# Mutating a nanobody against a Bradyrhizobium DUF6894 protein

The target is a DUF6894 domain-containing protein from Bradyrhizobium.

Target sequence: MSRYFFHVVGGDREYRDDNGLRFDSSQDAAAHAAKIAAELAQDGDQYRGFAVVVTDEDDRELKRVFVKLTEASS

Starting nanobody, numbered sequentially along the chain: QVQLVESGGGLVQAGGSLRLSCAASGSSVSDYSMGWYRQAPGKQRELVAVIFYSTLRIYADSVEGRSTISSDNAKNTVYLQLSSLKPEDTAVYYCNAKSRDLLGDPRFIQYWGQGTQVTVSS

The predicted pose of the binder on its target:
Amino acid sequence: MSRYFFHVVGGDREYRDDNGLRFDSSQDAAAHAAKIAAELAQDGDQYRGFAVVVTDEDDRELKRVFVKLTEASS
Amino acid sequence: QVQLVESGGGLVQAGGSLRLSCAASGSSVSDYSMGWYRQAPGKQRELVAVIFYSTLRIYADSVEGRSTISSDNAKNTVYLQLSSLKPEDTAVYYCNAKSRDLLGDPRFIQYWGQGTQVTVSS
């Protein structure tokens, strides 16, 4: 079980996670990042082109999950 | 299930401050992505701030530098502190909780409070 951090980046903006969460694997952490990215996608297109970046405690990037455009019609 | 009750809205002068509270019951706020949204008359509801699972905080551009979202897990309450208020901040403010269960479901289950009116006079 390791601690992973979930930062959000896009354009000139960066939102850093100061706290992190513990997961058994980086795959579980990547799934959590996908949840955050999906939530951001539902808040309009202001986060278009943003990404959720998963890092370890040493700020090493492990995964990057992009915020997709608004869901396609049907 | 989680139930959400907002409070702290009211009338305030431009340049003033307010703290909105969202008291949750039924589930812990740390298990949700908790957000504040607002809707002014004739406009679409917009994100103000979100705190993801009591960790990462994100703010809309319109309130960047003038707002702070926080949680008090012991009181099961999420706060939105607004400062340097402007007349354009006038809206009904809603608390929102989004379910963690995303896998296999293209939609979040969401819970909303009743809303609290914020009115900023010039």

All structures and binding effects here are computer predictions, not measurements.

## CDR3 and CDR2 along the target's helix

What does R100W do in CDR3, where the binder's arginine only grazes target K35? Computed binding goes up, and this mutant becomes the baseline. The tryptophan lies against target K35 and A38, although binder F52 loses touch with target E39. The indole probably covers the helix surface better, and it removes a positive charge from beside a lysine.

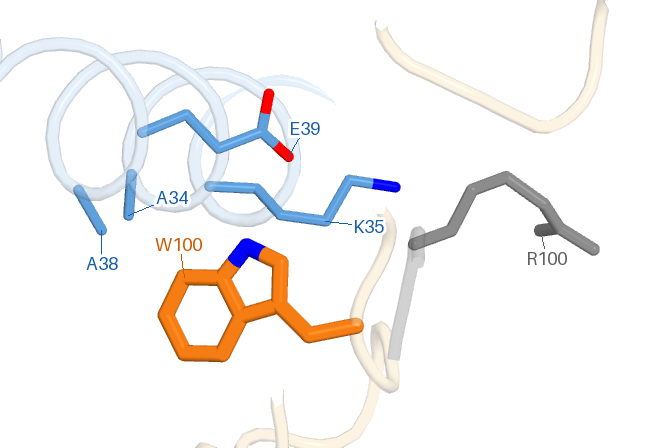
R100W beside target A34, K35, A38 and E39, with the old side chain gray, the new one orange and the target's residues blue. In every panel, a dashed line is a polar contact in that particular model; the text counts only contacts that most of the models share.

How do Y53E and K98N fare together? Binder Y53, in CDR2, rests on target H32 and E39 and hydrogen-bonds to E39, while K98 in CDR3 lightly touches target E39 and D43. The mutant ranks far lower, with no reliable placement on the target, and is dropped. Adding a negative charge and removing a positive one near acidic residues may be the cause, but the two effects cannot be separated.

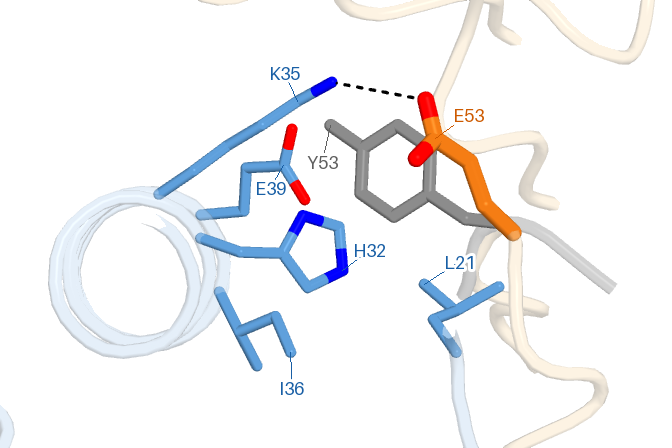
Y53E with target L21, H32, K35, I36 and E39.

What about F108L, at a CDR3 phenylalanine that leans on target Q42? It comes out ahead in the prediction and joins the baseline. The leucine only brushes Q42, so added contact does not explain the gain. A smaller side chain may simply sit more easily here.

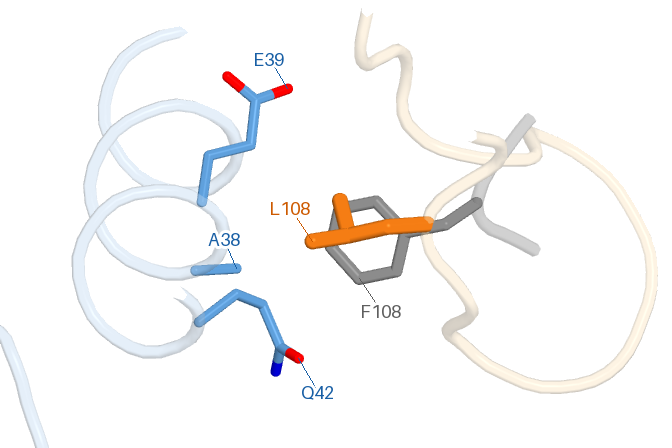
F108L near target A38, E39 and Q42.

What happens with Y53N and S54Y in CDR2? Binder Y53 now spans target H32, K35, I36 and E39, and the backbone of S54 hydrogen-bonds to target N19. The pair is predicted to bind worse and is not kept. N53 retains only H32, and Y54 meets target L21 but lacks the N19 bond. Binder F52 and W100 pick up contacts with E39, which apparently do not make up for the losses.

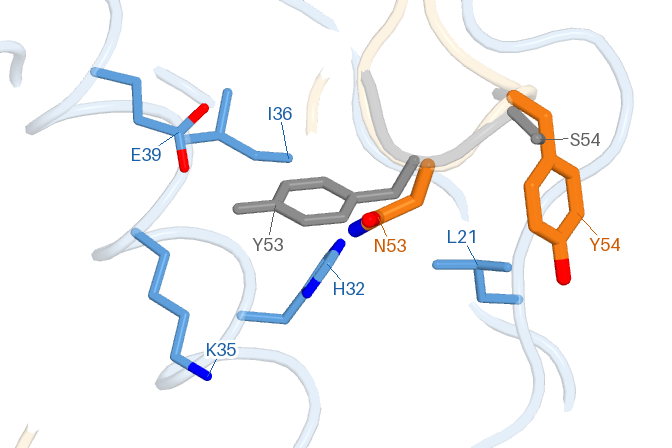
Y53N and S54Y with target L21, H32, K35, I36 and E39.

What comes of combining F52G with L108E? Binder F52, in CDR2, covers target I36 and L40, and L108 just reaches target Q42. Computed binding falls sharply, no dependable complex emerges, and the baseline stands. Glycine would leave a hydrophobic patch uncovered, and glutamate brings charge toward an acidic helix face. Either could be responsible.

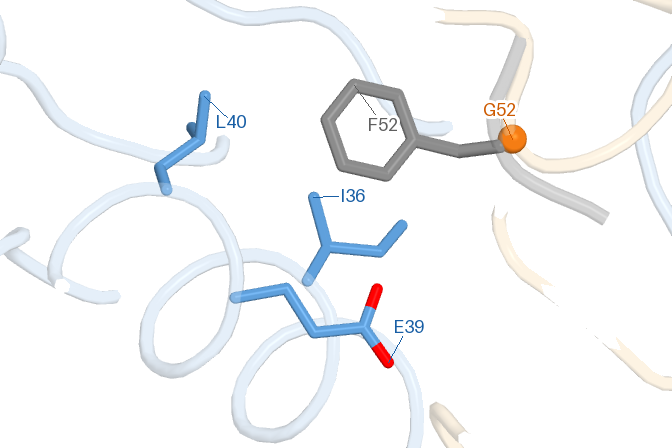
F52G by target I36, E39 and L40, with the mutant laid onto the earlier design's pose.

And F52W with W100M, changing the binder rings that lie on target I36 and L40 and on target K35 and A38, respectively? This mutant ranks far lower and is discarded. W52 keeps both contacts and hydrogen-bonds to target E39, while M100 touches A38 and E39 and makes backbone hydrogen bonds to K35 and E39. However, binder S33 loses its bond to E39, and binder L47 leaves target Y47. The new bonds may come at the cost of the surrounding fit.

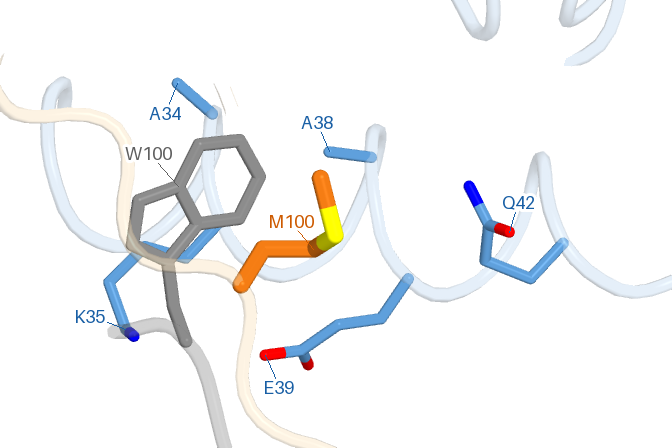
W100M among target A34, K35, A38, E39 and Q42.

What does L108Y do to a binder position that has only a glancing contact with target Q42? Computed binding goes down, so leucine stays. The tyrosine finds no lasting contact with the target. Since leucine also outranks phenylalanine, an aromatic ring seems a poorer fit here.

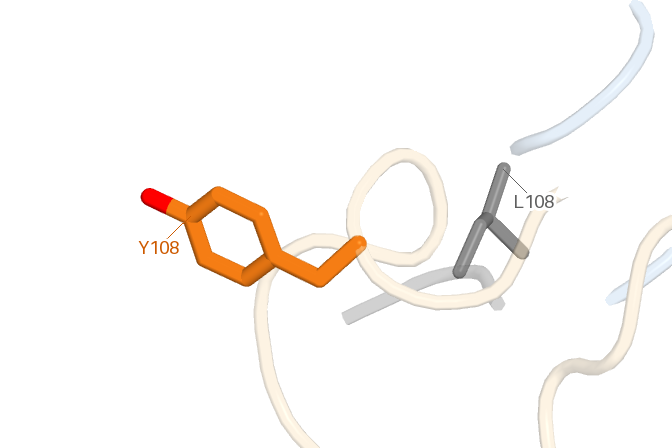
L108Y, with the old binder laid onto the new pose and no target residue close enough to draw.

How does S33I fare in CDR1, where the serine hydrogen-bonds to target E39? It comes out behind in the prediction and is left out. Isoleucine touches E39 but cannot bond to it. Binder F52, K98 and W100 gain contacts with E39, yet framework Y37 loses target D43 and framework L47 loses target Y47. The bulkier, nonpolar side chain probably unsettles this face.

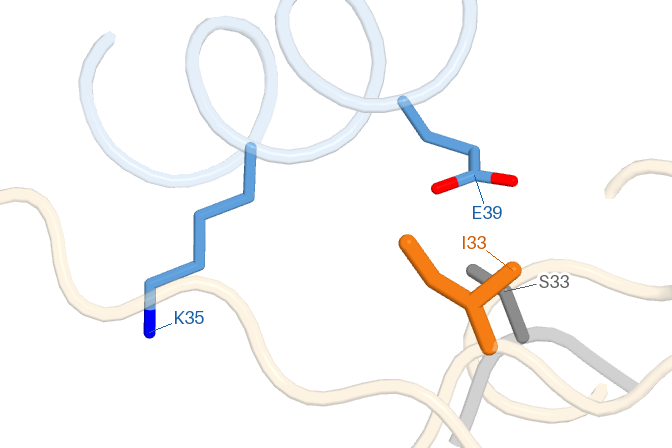
S33I next to target K35 and E39.

## CDR2 along the target's loop and strands

What is the effect of T55R, at a binder threonine nestled against target N19 and L21? The mutant is predicted to bind much worse, and threonine is retained. Arginine keeps those contacts and adds a hydrogen bond to the backbone of target G20, but binder S54 loses its backbone bond to N19. A long, charged side chain may disturb this turn, though the contacts hardly explain so large a drop.

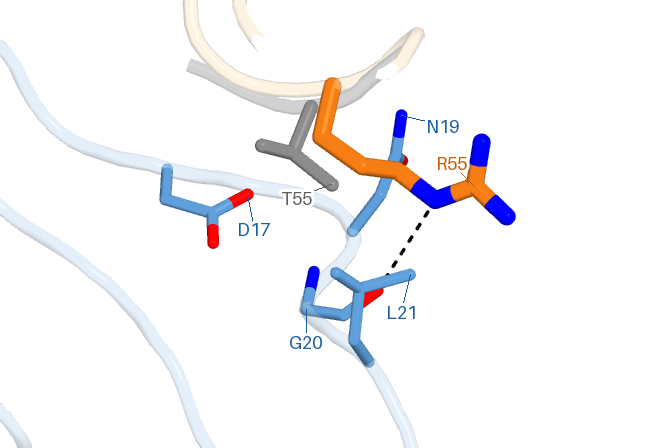
T55R with target D17, N19, G20 and L21.

What do R57A and I58V do together? Binder R57 skims target Y15, and I58 sits among target V8, Y15, L40 and Y47. The mutant ranks higher, and both mutations enter the baseline. A57 still skims Y15, and V58 keeps all but L40. Binder T55 gains target D17, while L56 trades target R16 for F6 and H7. The shorter side chains may let CDR2 settle against the strands, though neither can be credited alone.

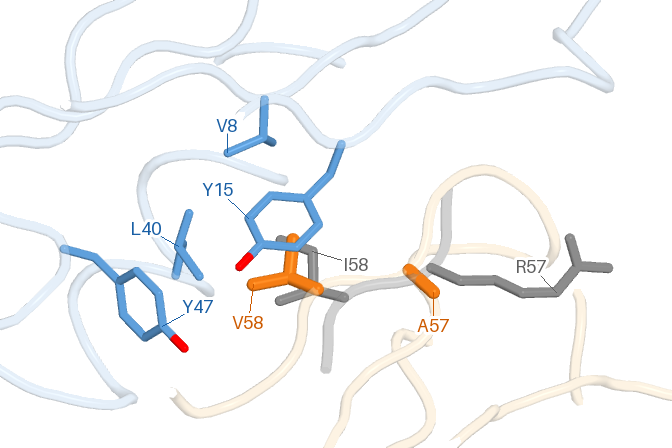
I58V and R57A with target V8, Y15, L40 and Y47.

How about Y53P with L56K? Binder Y53 lies along the target's helix from H32 to E39, and L56 contacts target F6, H7, V8, Y15 and D17. The pair falls far behind in the prediction, has no trustworthy binding pose and is set aside. Proline removes the ring and its hydrogen bond, while lysine puts a charge into a largely hydrophobic site. Both are plausible causes.

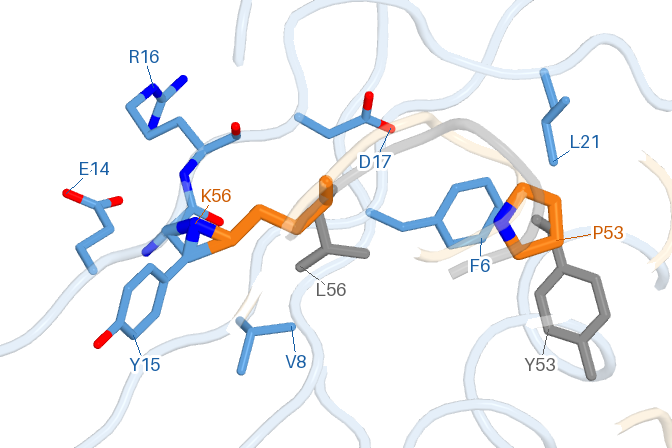
L56K and Y53P, shown with target F6, V8, E14, Y15, R16, D17 and L21.

What if L56V changes that same leucine while L102F changes a CDR3 residue resting on target A34 and K35? Computed binding goes up, and the baseline takes both. V56 holds target F6, V8, Y15 and D17 but releases H7. F102 touches K35, and binder W100 gains K35 while losing Q42. Valine may suit the strand-facing site, or the rings may cover the lysine's hydrocarbon stem better.

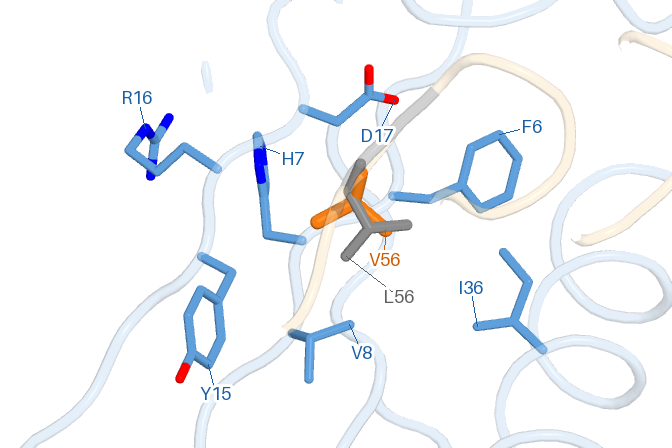
L56V amid target F6, H7, V8, Y15, R16, D17 and I36.

What follows from T55Y and V58W? Binder T55 touches target D17, G20 and L21, and V58 touches target V8, Y15 and Y47. The mutant ranks far lower, cannot be placed with confidence and goes no further. Both sites are already in close contact with the target, so crowding by one or both rings is a likely reason.

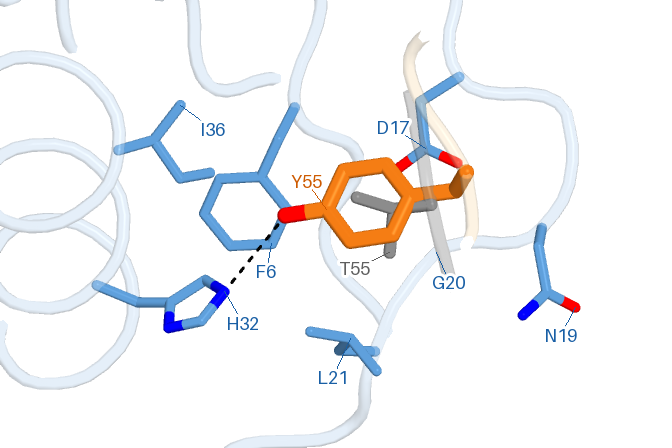
T55Y with target F6, D17, N19, G20, L21, H32 and I36.

## Around target E39 and across CDR2

How do F52I and A57L fare, given that binder F52 covers target I36 and L40 and A57 has slight contact with target Y15? Computed binding drops steeply, with no convincing pose, so neither is adopted. Branched isoleucine may fit the helix less well than a flat ring, or leucine may crowd position 57.

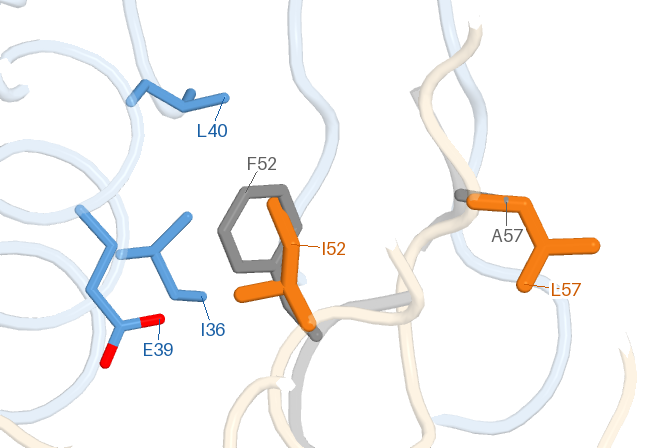
F52I facing target I36, E39 and L40.

What about S99T and P106G in CDR3, where the serine grazes target E39 and the proline has no persistent target contact? The pair is predicted to bind better and becomes part of the baseline. Neither new residue holds a contact with the target, but binder W100 gains a hydrogen bond to E39, while Y53 loses target K35. The benefit is probably indirect, through the shape or flexibility of CDR3.

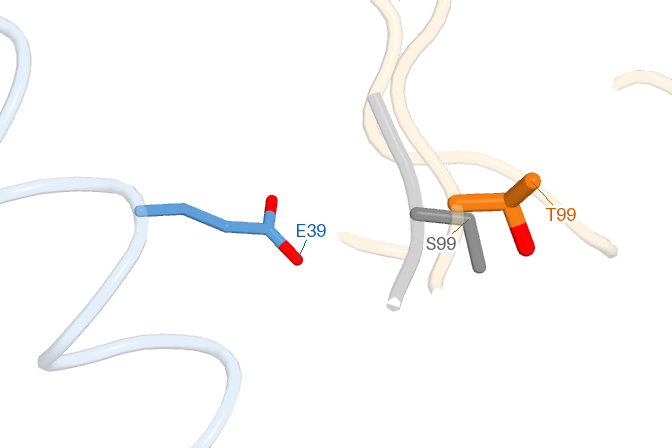
S99T near target E39.

What does S54H do where the binder's backbone hydrogen-bonds to target N19? Computed binding is about unchanged, and serine stays. Histidine keeps the bond, and binder Y59 gains a backbone bond to target Y47. A backbone contact can survive a side-chain swap, although the N19 bond was absent with Y53N and S54Y.

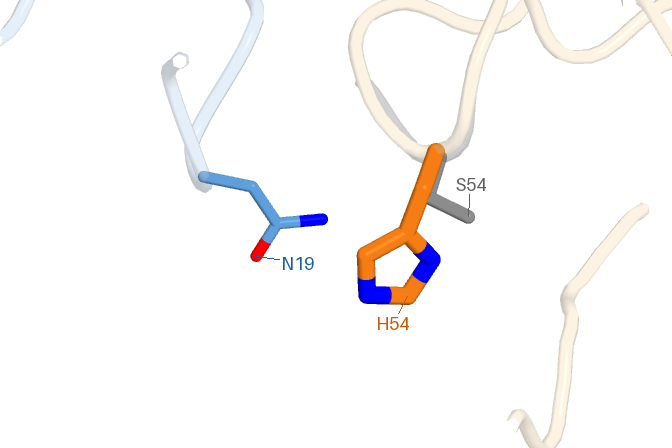
S54H beside target N19.

And F52Y, which adds a hydroxyl to the binder ring lying on target I36, E39 and L40? It ranks about level and is not adopted. Tyrosine keeps I36 and L40 and hydrogen-bonds to target D43. Binder K98 forms a salt bridge with D43 and V58 reaches L40, but Y37 no longer rests against D43. The gains and losses seem to cancel.

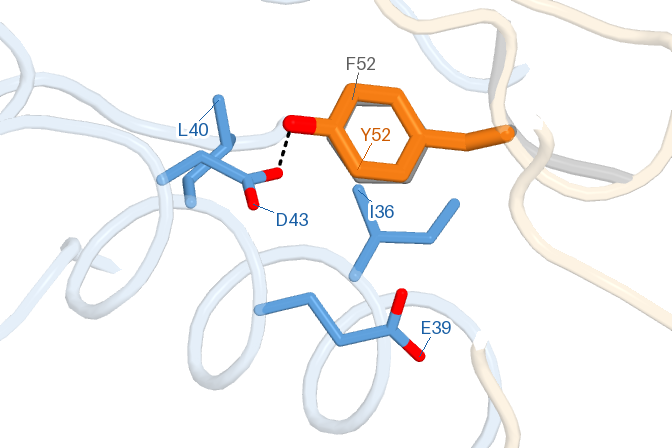
F52Y with target I36, E39, L40 and D43.

What results from F52L with Y53E? Binder F52 contacts target I36, E39 and L40, while Y53 contacts H32 and I36 and hydrogen-bonds to E39. The mutant comes out far behind in the prediction, leaving the baseline as it is. L52 keeps the same partners. E53 forms a salt bridge with target K35 but sits near the like-charged E39, and binder S54, T55 and V56 lose target N19, G20 and F6, respectively. Repulsion would fit both Y53E mutants, though neither isolates it.

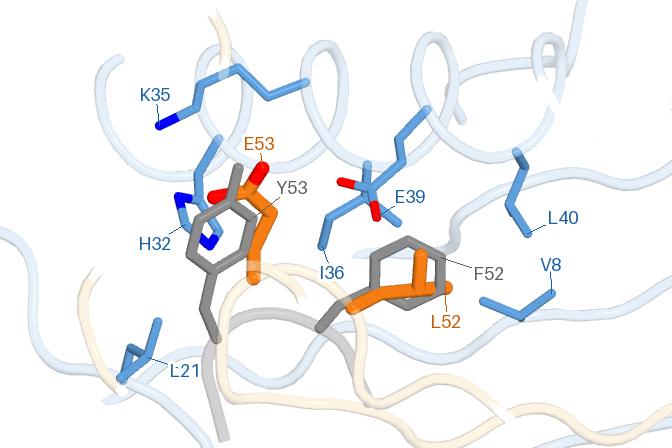
Y53E and F52L with target V8, L21, H32, K35, I36, E39 and L40.

What does Y59F change at a CDR2 residue that lies against target Y15 and bonds to it through the backbone? The prediction shows no real difference, so tyrosine remains. Phenylalanine preserves both contacts and adds a backbone bond to target Y47. The hydroxyl appears to contribute little.

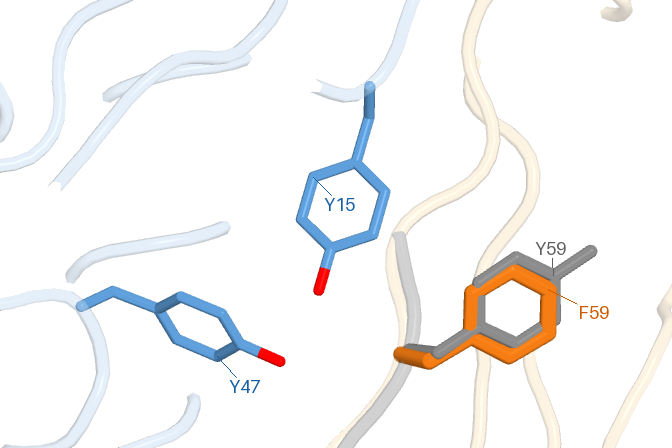
Y59F alongside target Y15 and Y47.

## The whole interface

The best design carries L56V, R57A, I58V, S99T, R100W, L102F, P106G and F108L. It ranks far higher than the starting nanobody, and its interface is predicted with confidence.

Final sequence: QVQLVESGGGLVQAGGSLRLSCAASGSSVSDYSMGWYRQAPGKQRELVAVIFYSTVAVYADSVEGRSTISSDNAKNTVYLQLSSLKPEDTAVYYCNAKTWDFLGDGRLIQYWGQGTQVTVSS

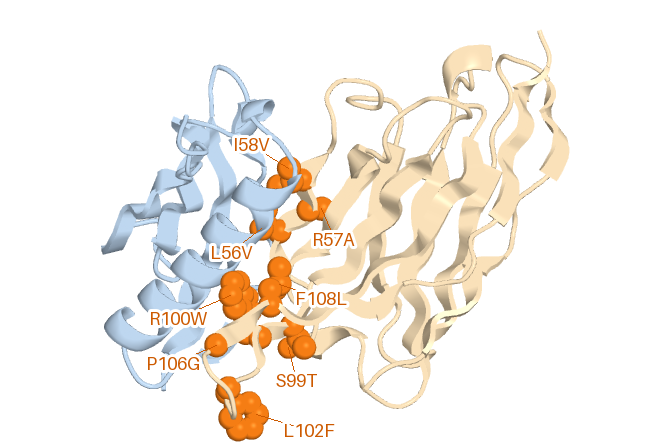
The final complex, with the target pale blue, the binder pale orange and the side chains that differ from the start as orange spheres.

## What this target wants from a binder

Along the target's helix, the predictions favor aromatic rings with well-placed hydrogen-bond donors. Binder position 52 covers target I36 and L40, with phenylalanine or tyrosine doing equally well. Y53 spans target H32 and I36, W100 covers K35 and A38, and both join the small, polar S33 in bonding to target E39. At binder position 108, leucine is preferred to phenylalanine or tyrosine.

Against the target's loop and strands, they favor compact side chains: threonine at binder position 55, and valines at 56 and 58 on the surface formed by target F6, V8, Y15 and Y47. The valines and A57 arrive in paired mutations, so their individual worth is uncertain. Binder positions 54 and 59 make backbone bonds and tolerate histidine and phenylalanine, respectively. The framework also contributes, with binder Y37 and L47 at target D43, D61 paired with target R13, and E64 at target Y15.

The predictions argue against isoleucine at binder position 33 and arginine at 55. Less directly, from paired mutations, they argue against losing the ring at 52 or 53, adding acid near target E39, putting charge at 56, or placing large rings at 55 and 58. An extra hydrogen bond or salt bridge is no guarantee of better predicted binding, especially when neighboring contacts are lost.